Fitting a nanobody to a phage-type lysozyme

How does a binder grip a surface that is partly greasy, partly charged and partly bare backbone? The target is a muramidase (phage lysozyme) from Burkholderiaceae. Its site joins a helical patch, where hydrophobic side chains lie beside charged ones, to a glycine-containing loop. A binder must cover the nonpolar parts without stranding polar groups away from water.

Target sequence: MPVITAQQAGGPNRTAFLDMIAWSEGTSRIPESDDGYRVLVSATPGKPLTFSSYATHPDILNSAFNSTAAGRYQLLYRYWLAYRQQLKLPDFSPFSQDRIALQQIREKGALPFIDVGNFTKAVQLCSGIWASLPGNDYGQHVNTIAALQTAYVNAGGAILRGATNLA

Starting nanobody: EVQLVESGGGLVQPGGSLRLSCAASDYLSNFYPFGWYRQAPGKGREFVAAISSGGITVYADSVKGRFTISRDNSKNTVYLQMNSLRAEDTAVYYCAAVYRPDTSRDYWGQGTQVTVSS

Predicted starting complex, target first:
Amino acid sequence: MPVITAQQAGGPNRTAFLDMIAWSEGTSRIPESDDGYRVLVSATPGKPLTFSSYATHPDILNSAFNSTAAGRYQLLYRYWLAYRQQLKLPDFSPFSQDRIALQQIREKGALPFIDVGNFTKAVQLCSGIWASLPGNDYGQHVNTIAALQTAYVNAGGAILRGATNLA
Amino acid sequence: EVQLVESGGGLVQPGGSLRLSCAASDYLSNFYPFGWYRQAPGKGREFVAAISSGGITVYADSVKGRFTISRDNSKNTVYLQMNSLRAEDTAVYYCAAVYRPDTSRDYWGQGTQVTVSS
């Protein structure tokens, strides 16, 4: 469950979508990681890798993955620098991480589709942000839309299942 | 029992208007999101419009500017105002919603026929 409340995020579908992203990126399954908020890139349930301070993004390069991704939603350090200033964040706390992820989703135009239960469109719009979402060309492991729907609904997200596209 | 009941369908000439109603069996605050869908003969069901609990609306491109979704919490009713109707809008119109807190399913009305005769 994200630290940001449904009211603070703008609705319960938005917080459920954050939980779905954390599940899809594998961070919510990492033990002793404060529900994924302290995860470093390449962590697995059997090999948890974490950082210890929320004062700032840890900026730890994993040379094997060529990535500084950290936190519940696997934010790169260069994007932390931009979002910290844009959102005037005091730290890289769970709340700050949630606010950044919501801002990334907003920038893709996905928030209205999340709010009205068009889950498939929302995932498509966000697939460029998170490599584990289907619909991108990154060539990394992606989860099926069915698995993502299950994670989202389990987190309290609502889907209107009568149509899979908006015309 | 959780129910959604559509009304307001009928026969109308091209360019005319209709307002569809979707009456909910409980407070609208327990039903979100709400959506309108339609199905023409021999075609699949398609999205028309949806509204969130916060009043965010989304429309299909084919109806944008002609149709308006709205809600009246005091009447537990969601509306679809349909203006500038075309023959292509002929379909059975359904409302659908999620009745919270159980988001594992959605609920659908029985449908109301809209016929636009040229």

Every structure and binding outcome here is computed, not measured. Numbering runs sequentially along each chain, without an antibody scheme. Each candidate is compared with the parent sequence, the best design up to that point, and all changes are to the binder.

1. Should we avoid combining tryptophan in place of Tyr32, tyrosine in place of Arg100 and aspartate in place of Ser104? Prediction: yes, binding drops sharply. In the parent, Tyr32 of CDR1 rests on target Pro12. In CDR3, Arg100 hydrogen-bonds to target Asn13 and the Gly156 backbone, and the Ser104 backbone bonds to target Arg161. The candidate has no dependable placement, so we cannot trace new contacts or blame one change.

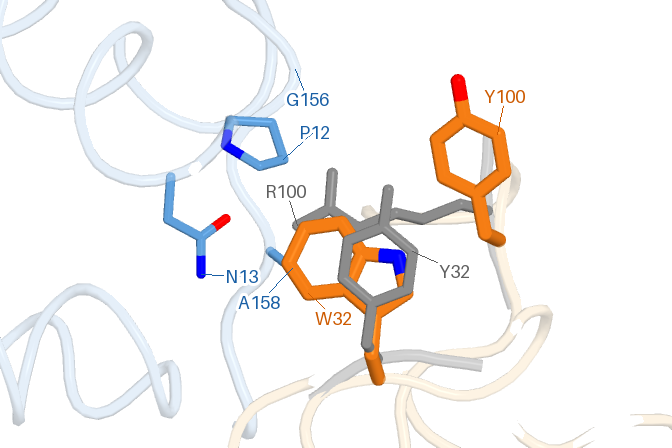
Tryptophan in place of Tyr32 and tyrosine in place of Arg100 near target Pro12, Asn13, Gly156 and Ala158, with old side chains gray, new ones orange and target residues blue. In every panel, a dashed line is a polar contact in that particular model; the text counts only contacts that most of the models share.

2. What is your verdict on histidine in place of Tyr32, isoleucine in place of Ala97 and threonine in place of Ser104: tighter, looser or the same? Prediction: much looser, with no reliable docking. Ala97 in CDR3 only grazes target Leu160, but a light contact need not mean room for a branched side chain. Crowding is one possibility, alongside disturbed contacts with target Pro12 and Arg161.

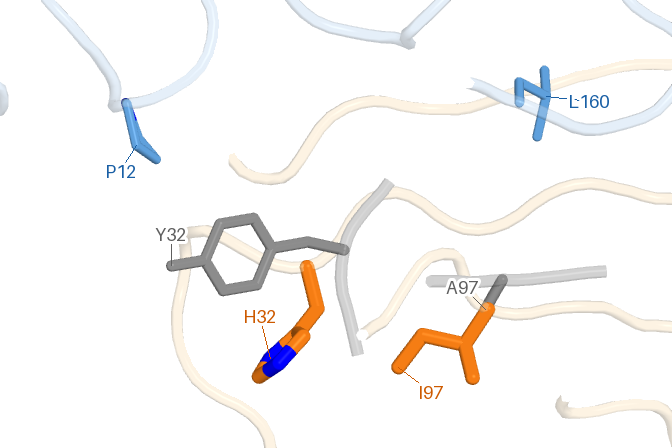
Histidine in place of Tyr32 and isoleucine in place of Ala97, with target Pro12 and Leu160.

3. With only tyrosine in place of Arg100, does the candidate bind more tightly than the parent sequence? Prediction: no, less tightly. Arginine's hydrogen bonds to target Asn13 and Gly156 disappear, and the ring merely brushes those residues, Pro12 and Ala158. It apparently gives up polar bonds without earning close packing in return.

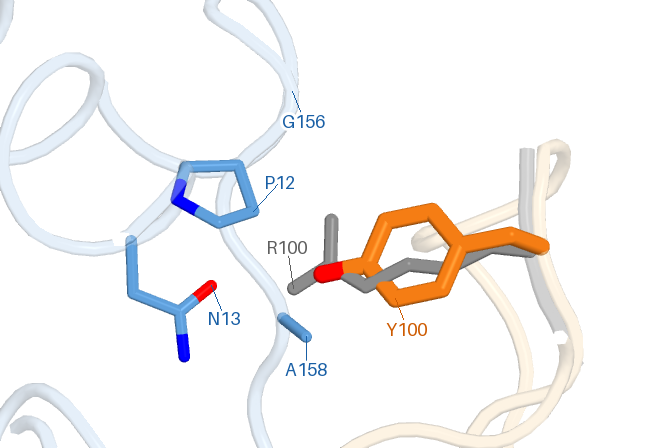
Tyrosine in place of Arg100, with target Pro12, Asn13, Gly156 and Ala158.

4. If we put aspartate in place of Pro33, valine in place of Ser52 and serine in place of Thr103, would you call the binder stronger or weaker? Prediction: far weaker, and its position is uncertain. In the parent, Pro33 lies against target Val116 and Leu160, Ser52 of CDR2 meets Asp115, and Thr103 covers Gly156 through Ala158. Burying a carboxylate between hydrophobic side chains is a plausible cost, though these changes are not separated.

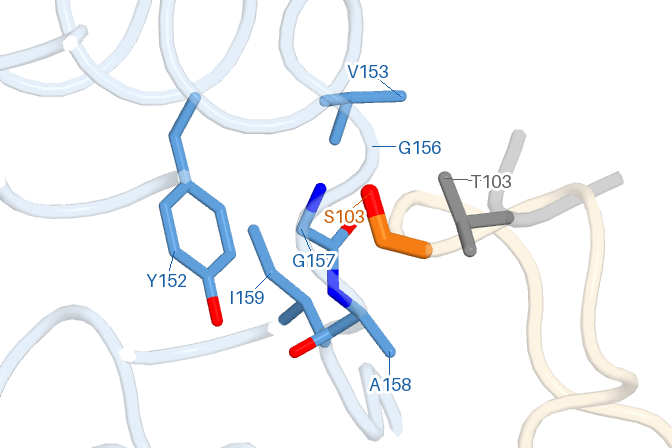
Serine in place of Thr103, laid onto the parent's pose, near target Tyr152, Val153 and Gly156 through Ile159.

5. Phenylalanine in place of Pro33, isoleucine in place of Phe34 and glycine in place of Ser104: keep or toss? Prediction: keep; binding improves. Phe33 holds proline's contacts with target Val116 and Leu160 and adds Gly117, Ala158 and Ile159, spanning helix and loop. Ile34 gives up a faint touch on Leu160, while Gly104 preserves the backbone bond to Arg161. Binder Tyr32, Ala96 and Val98 also gain contacts along the target loop, although Arg100 loses its hydrogen bonds. Broader nonpolar packing probably outweighs that loss, but the ring is not tested alone. This becomes the parent sequence.

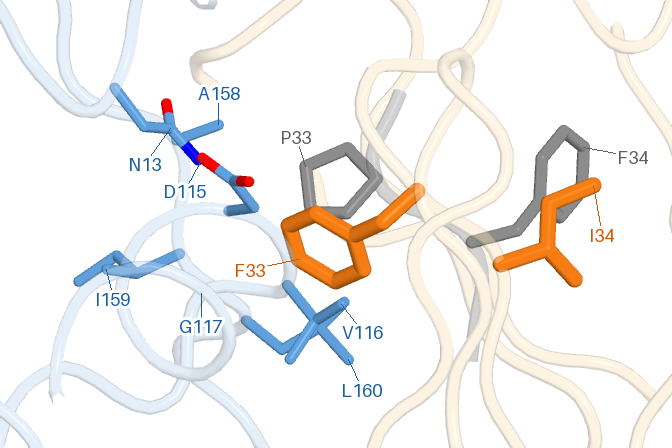
Phenylalanine in place of Pro33 and isoleucine in place of Phe34, with target Asn13, Asp115 through Gly117 and Ala158 through Leu160.

6. With threonine in place of Pro101, does the candidate retain, exceed or fall short of the parent's binding? Prediction: it falls short. Neither residue at this CDR3 position touches the target consistently, so contacts do not explain the result. Proline restricts its backbone and may help shape this loop.

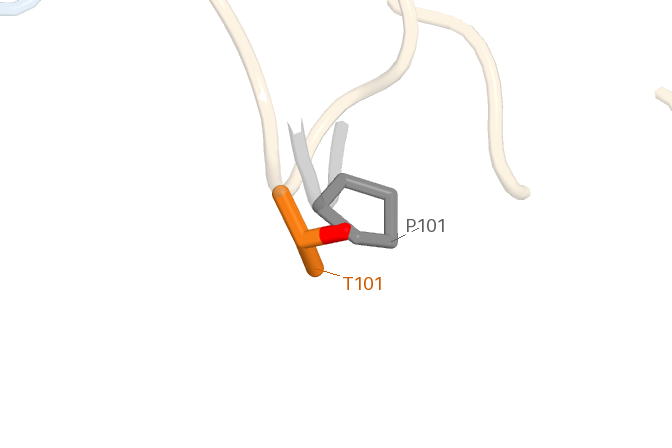
Threonine in place of Pro101, with no target residue near enough to draw.

7. Should serine in place of Gly104 be avoided? Prediction: not necessarily; it is about neutral. Both residues bond to target Arg161 through their backbone, which needs no particular side chain. This reversal suggests that the gain in candidate 5 comes from position 33, 34 or both. The parent keeps glycine.

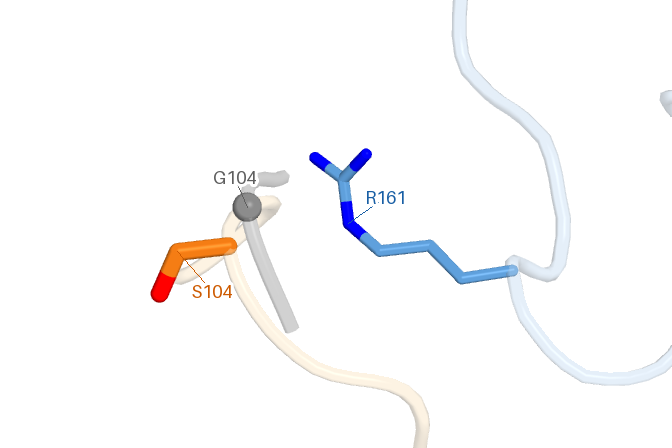
Serine in place of Gly104, with target Arg161.

8. Is binding tighter, looser or the same with glycine in place of Tyr32, serine in place of Phe33 and valine in place of Ala96? Prediction: far looser, without a credible bound arrangement. The changes strip away the rings covering target Pro12 and the patch between Val116 and Leu160, while adding bulk where Ala96 already meets Leu160. Either lost coverage or crowding could contribute.

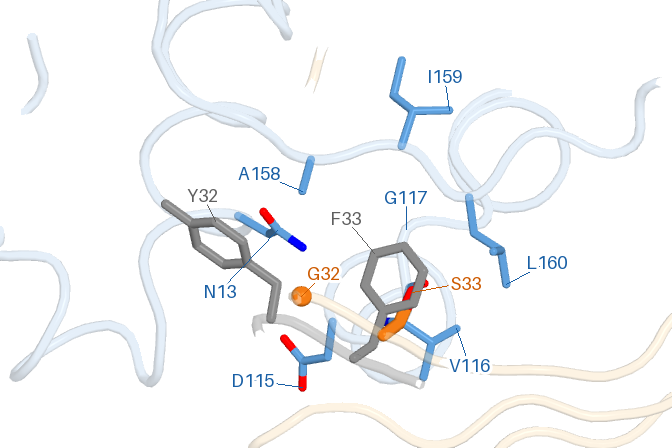
Serine in place of Phe33 and glycine in place of Tyr32, with target Asn13, Asp115 through Gly117 and Ala158 through Leu160.

9. Does alanine in place of Val58 make the candidate bind more tightly than the parent sequence? Prediction: yes, more tightly. This CDR2 position still touches target Pro112 and Phe113 but releases Val116. Framework Phe47 now reaches Phe113 and Val116, and Ile56 reaches Asp115, though binder Val98 loses target Ile159. The smaller side chain seems to let its neighbours settle against the helix. Ala58 is carried forward.

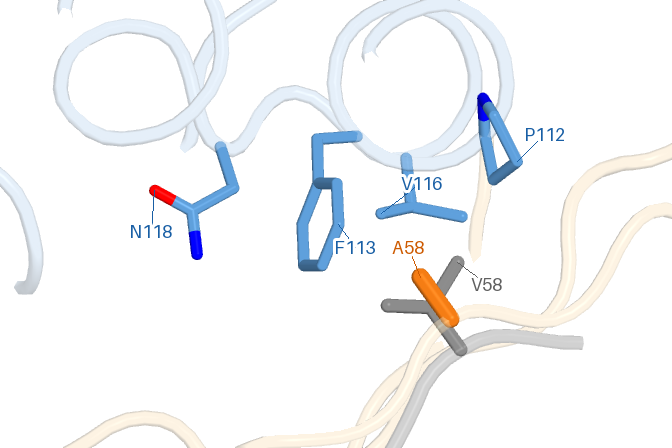
Alanine in place of Val58, with target Pro112, Phe113, Val116 and Asn118.

10. Would valine in place of Phe33 and proline in place of Asp106 give a stronger or weaker binder? Prediction: much weaker, with no trustworthy placement. In the parent, Asp106 of CDR3 lies against target Leu160 and Arg161 and hydrogen-bonds to the backbone of Arg161 and Gly162. Proline has neither a carboxylate nor a backbone NH to offer, and valine lacks phenylalanine's reach. Both losses may matter.

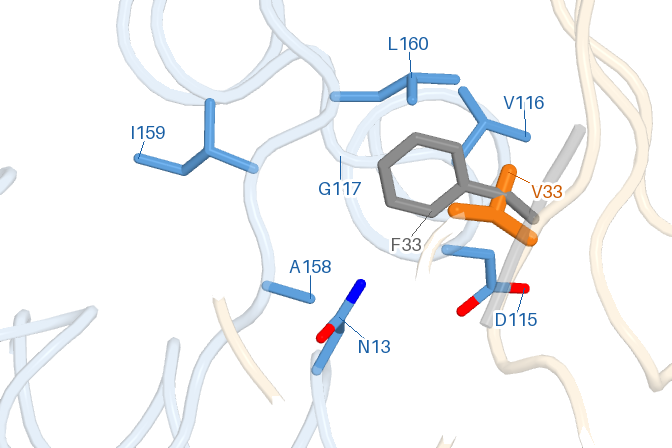
Valine in place of Phe33, with target Asn13, Asp115 through Gly117 and Ala158 through Leu160.

11. Arginine in place of Ser52: keep or toss? Prediction: toss; binding worsens greatly. Ser52 touches target Asp115, so a salt bridge looks possible, yet the candidate finds no convincing docking. Opposite charges need suitable spacing, and arginine is probably too long for a spot where serine already reaches the helix.

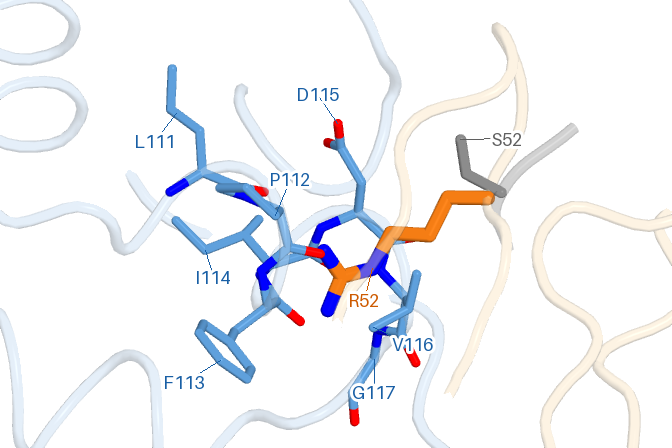
Arginine in place of Ser52, laid onto the parent's pose, with target Leu111 through Gly117.

12. Given leucine in place of Tyr32, lysine in place of Ile56 and leucine in place of Ala97, is the parent's binding retained, exceeded or missed? Prediction: missed by a wide margin, and the complex is poorly defined. In the parent, Tyr32 meets target Pro12 and Ala158, Ile56 meets Pro112 and Asp115, and Ala97 skims Leu160. Lysine may cover Pro112 poorly, and position 97 is enlarged as in candidate 2, but no cause is isolated.

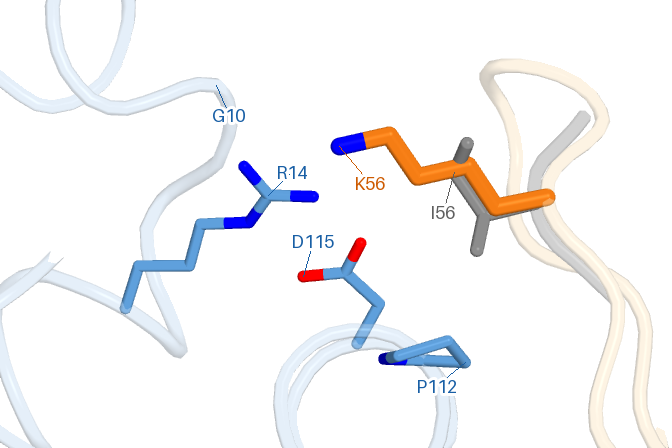
Lysine in place of Ile56, laid onto the parent's pose, with target Gly10, Arg14, Pro112 and Asp115.

13. Should leucine in place of Tyr32, together with tryptophan in place of Phe33, be avoided? Prediction: yes, binding falls steeply. No reliable complex emerges. Phe33 already fits between target Val116 and the loop around Leu160, so the larger indole may overfill that space. This pair alone cannot rule out a role for the leucine facing target Pro12.

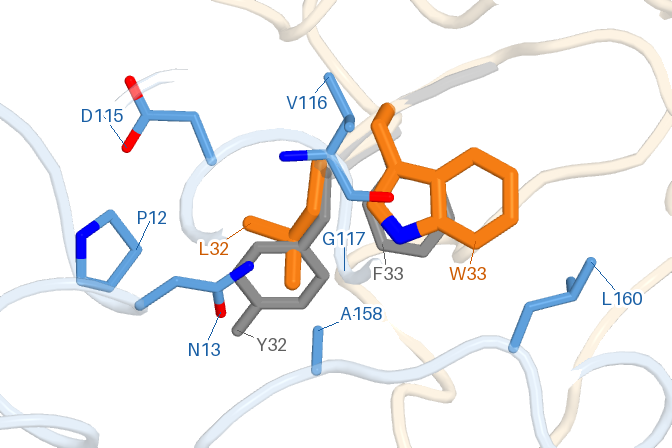
Tryptophan in place of Phe33 and leucine in place of Tyr32, laid onto the parent's pose, with target Pro12, Asn13, Asp115 through Gly117, Ala158 and Leu160.

14. What verdict would you give tyrosine in place of Phe33, aspartate in place of Ile56 and glutamate in place of Gly104: tighter, looser or the same? Prediction: much looser. The binder shifts, and Tyr33 meets target Asp115 and Val116 but leaves the loop. Asp56 still touches Pro112 and forms a salt bridge with target Arg106, while Glu104, like the parent's glycine, only grazes target Arg161. Binder Asp106 gains a salt bridge to that arginine, but binder Tyr37 loses target Leu160 and Ala50 loses Val116. The new charge pairs apparently cannot repay the lost hydrophobic packing.

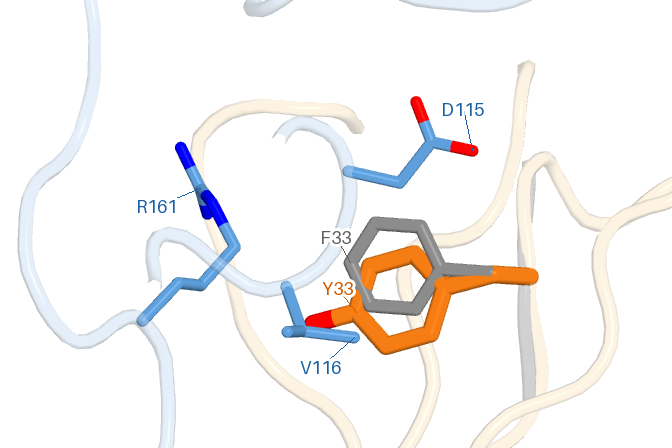
Tyrosine in place of Phe33, with the old binder laid onto the new pose, near target Asp115, Val116 and Arg161.

15. With leucine in place of Tyr32 and glycine in place of Ala96, does the candidate bind more tightly than the parent sequence? Prediction: yes, more tightly. Leu32 keeps target Pro12 but releases Ala158, Gly96 barely reaches Leu160, and binder Ile56 loses target Asp115. These thinner contacts do not explain the gain; relief of crowding is a guess. Leucine is acceptable here, which points toward its companion changes in candidates 12 and 13, although both lack Gly96. Both changes enter the parent sequence.

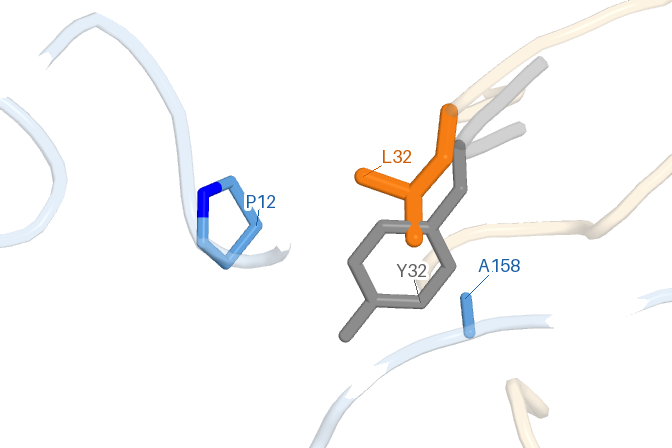
Leucine in place of Tyr32, with target Pro12 and Ala158.

16. If we put threonine in place of Tyr99 and threonine in place of Pro101, is the binder stronger or weaker? Prediction: neither; it is comparable to before. Neither position holds a lasting target contact, before or after. Binder Thr103 gains contact with target Ala158 and a backbone bond to Arg161, while Val98 loses Ala158. Since Thr101 alone is unfavorable in candidate 6, its effect seems to depend on its surroundings. The parent stays unchanged.

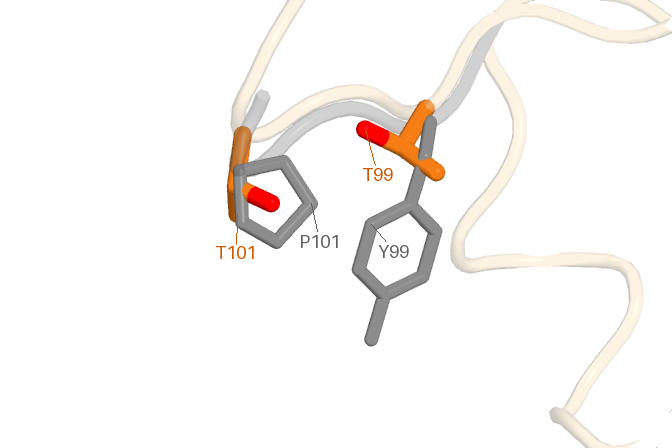
Threonine in place of Tyr99 and of Pro101, with no target residue near enough to draw.

The best design overall is candidate 15, carrying Leu32, Phe33, Ile34, Ala58, Gly96 and Gly104. It is predicted to bind far better than the starting nanobody, and its interface is modelled with confidence.

Final sequence: EVQLVESGGGLVQPGGSLRLSCAASDYLSNFLFIGWYRQAPGKGREFVAAISSGGITAYADSVKGRFTISRDNSKNTVYLQMNSLRAEDTAVYYCGAVYRPDTGRDYWGQGTQVTVSS

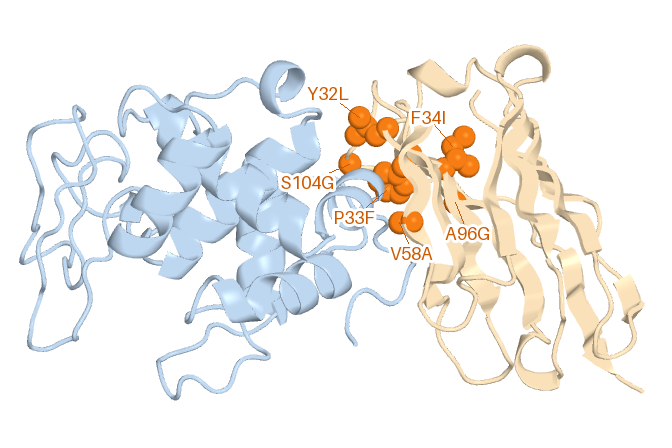
The whole final complex, with the target pale blue, the binder pale orange and side chains that differ from the start as orange spheres.

So what does this target want? The predictions favor hydrophobic cover over its Val116 and Leu160. Phenylalanine at binder position 33 bridges them, supported by Phe47 and Ala50 on the helix and by Tyr37, Val98 and Trp108 on the loop. Around this centre they favor modest side chains: serine at 52, alanine at 58, and leucine at 32 paired with glycine at 96, with nonpolar Ile56 against target Pro112.

Polar contacts complete the modelled interface. Binder Asp106 bonds to the backbone of target Arg161 and Gly162, binder Arg45 pairs backbones with target Thr164, and binder Asp61 forms a salt bridge with target Lys121. Position 104 accepts glycine or serine.

The predictions argue against arginine at 52 and against casually removing Pro101. Less firmly, since these changes come only in combinations, they disfavor other replacements for Phe33, charge at 56, extra bulk at 96 or 97, and proline at 106. Overall, they favor a close nonpolar fit over added size or charge.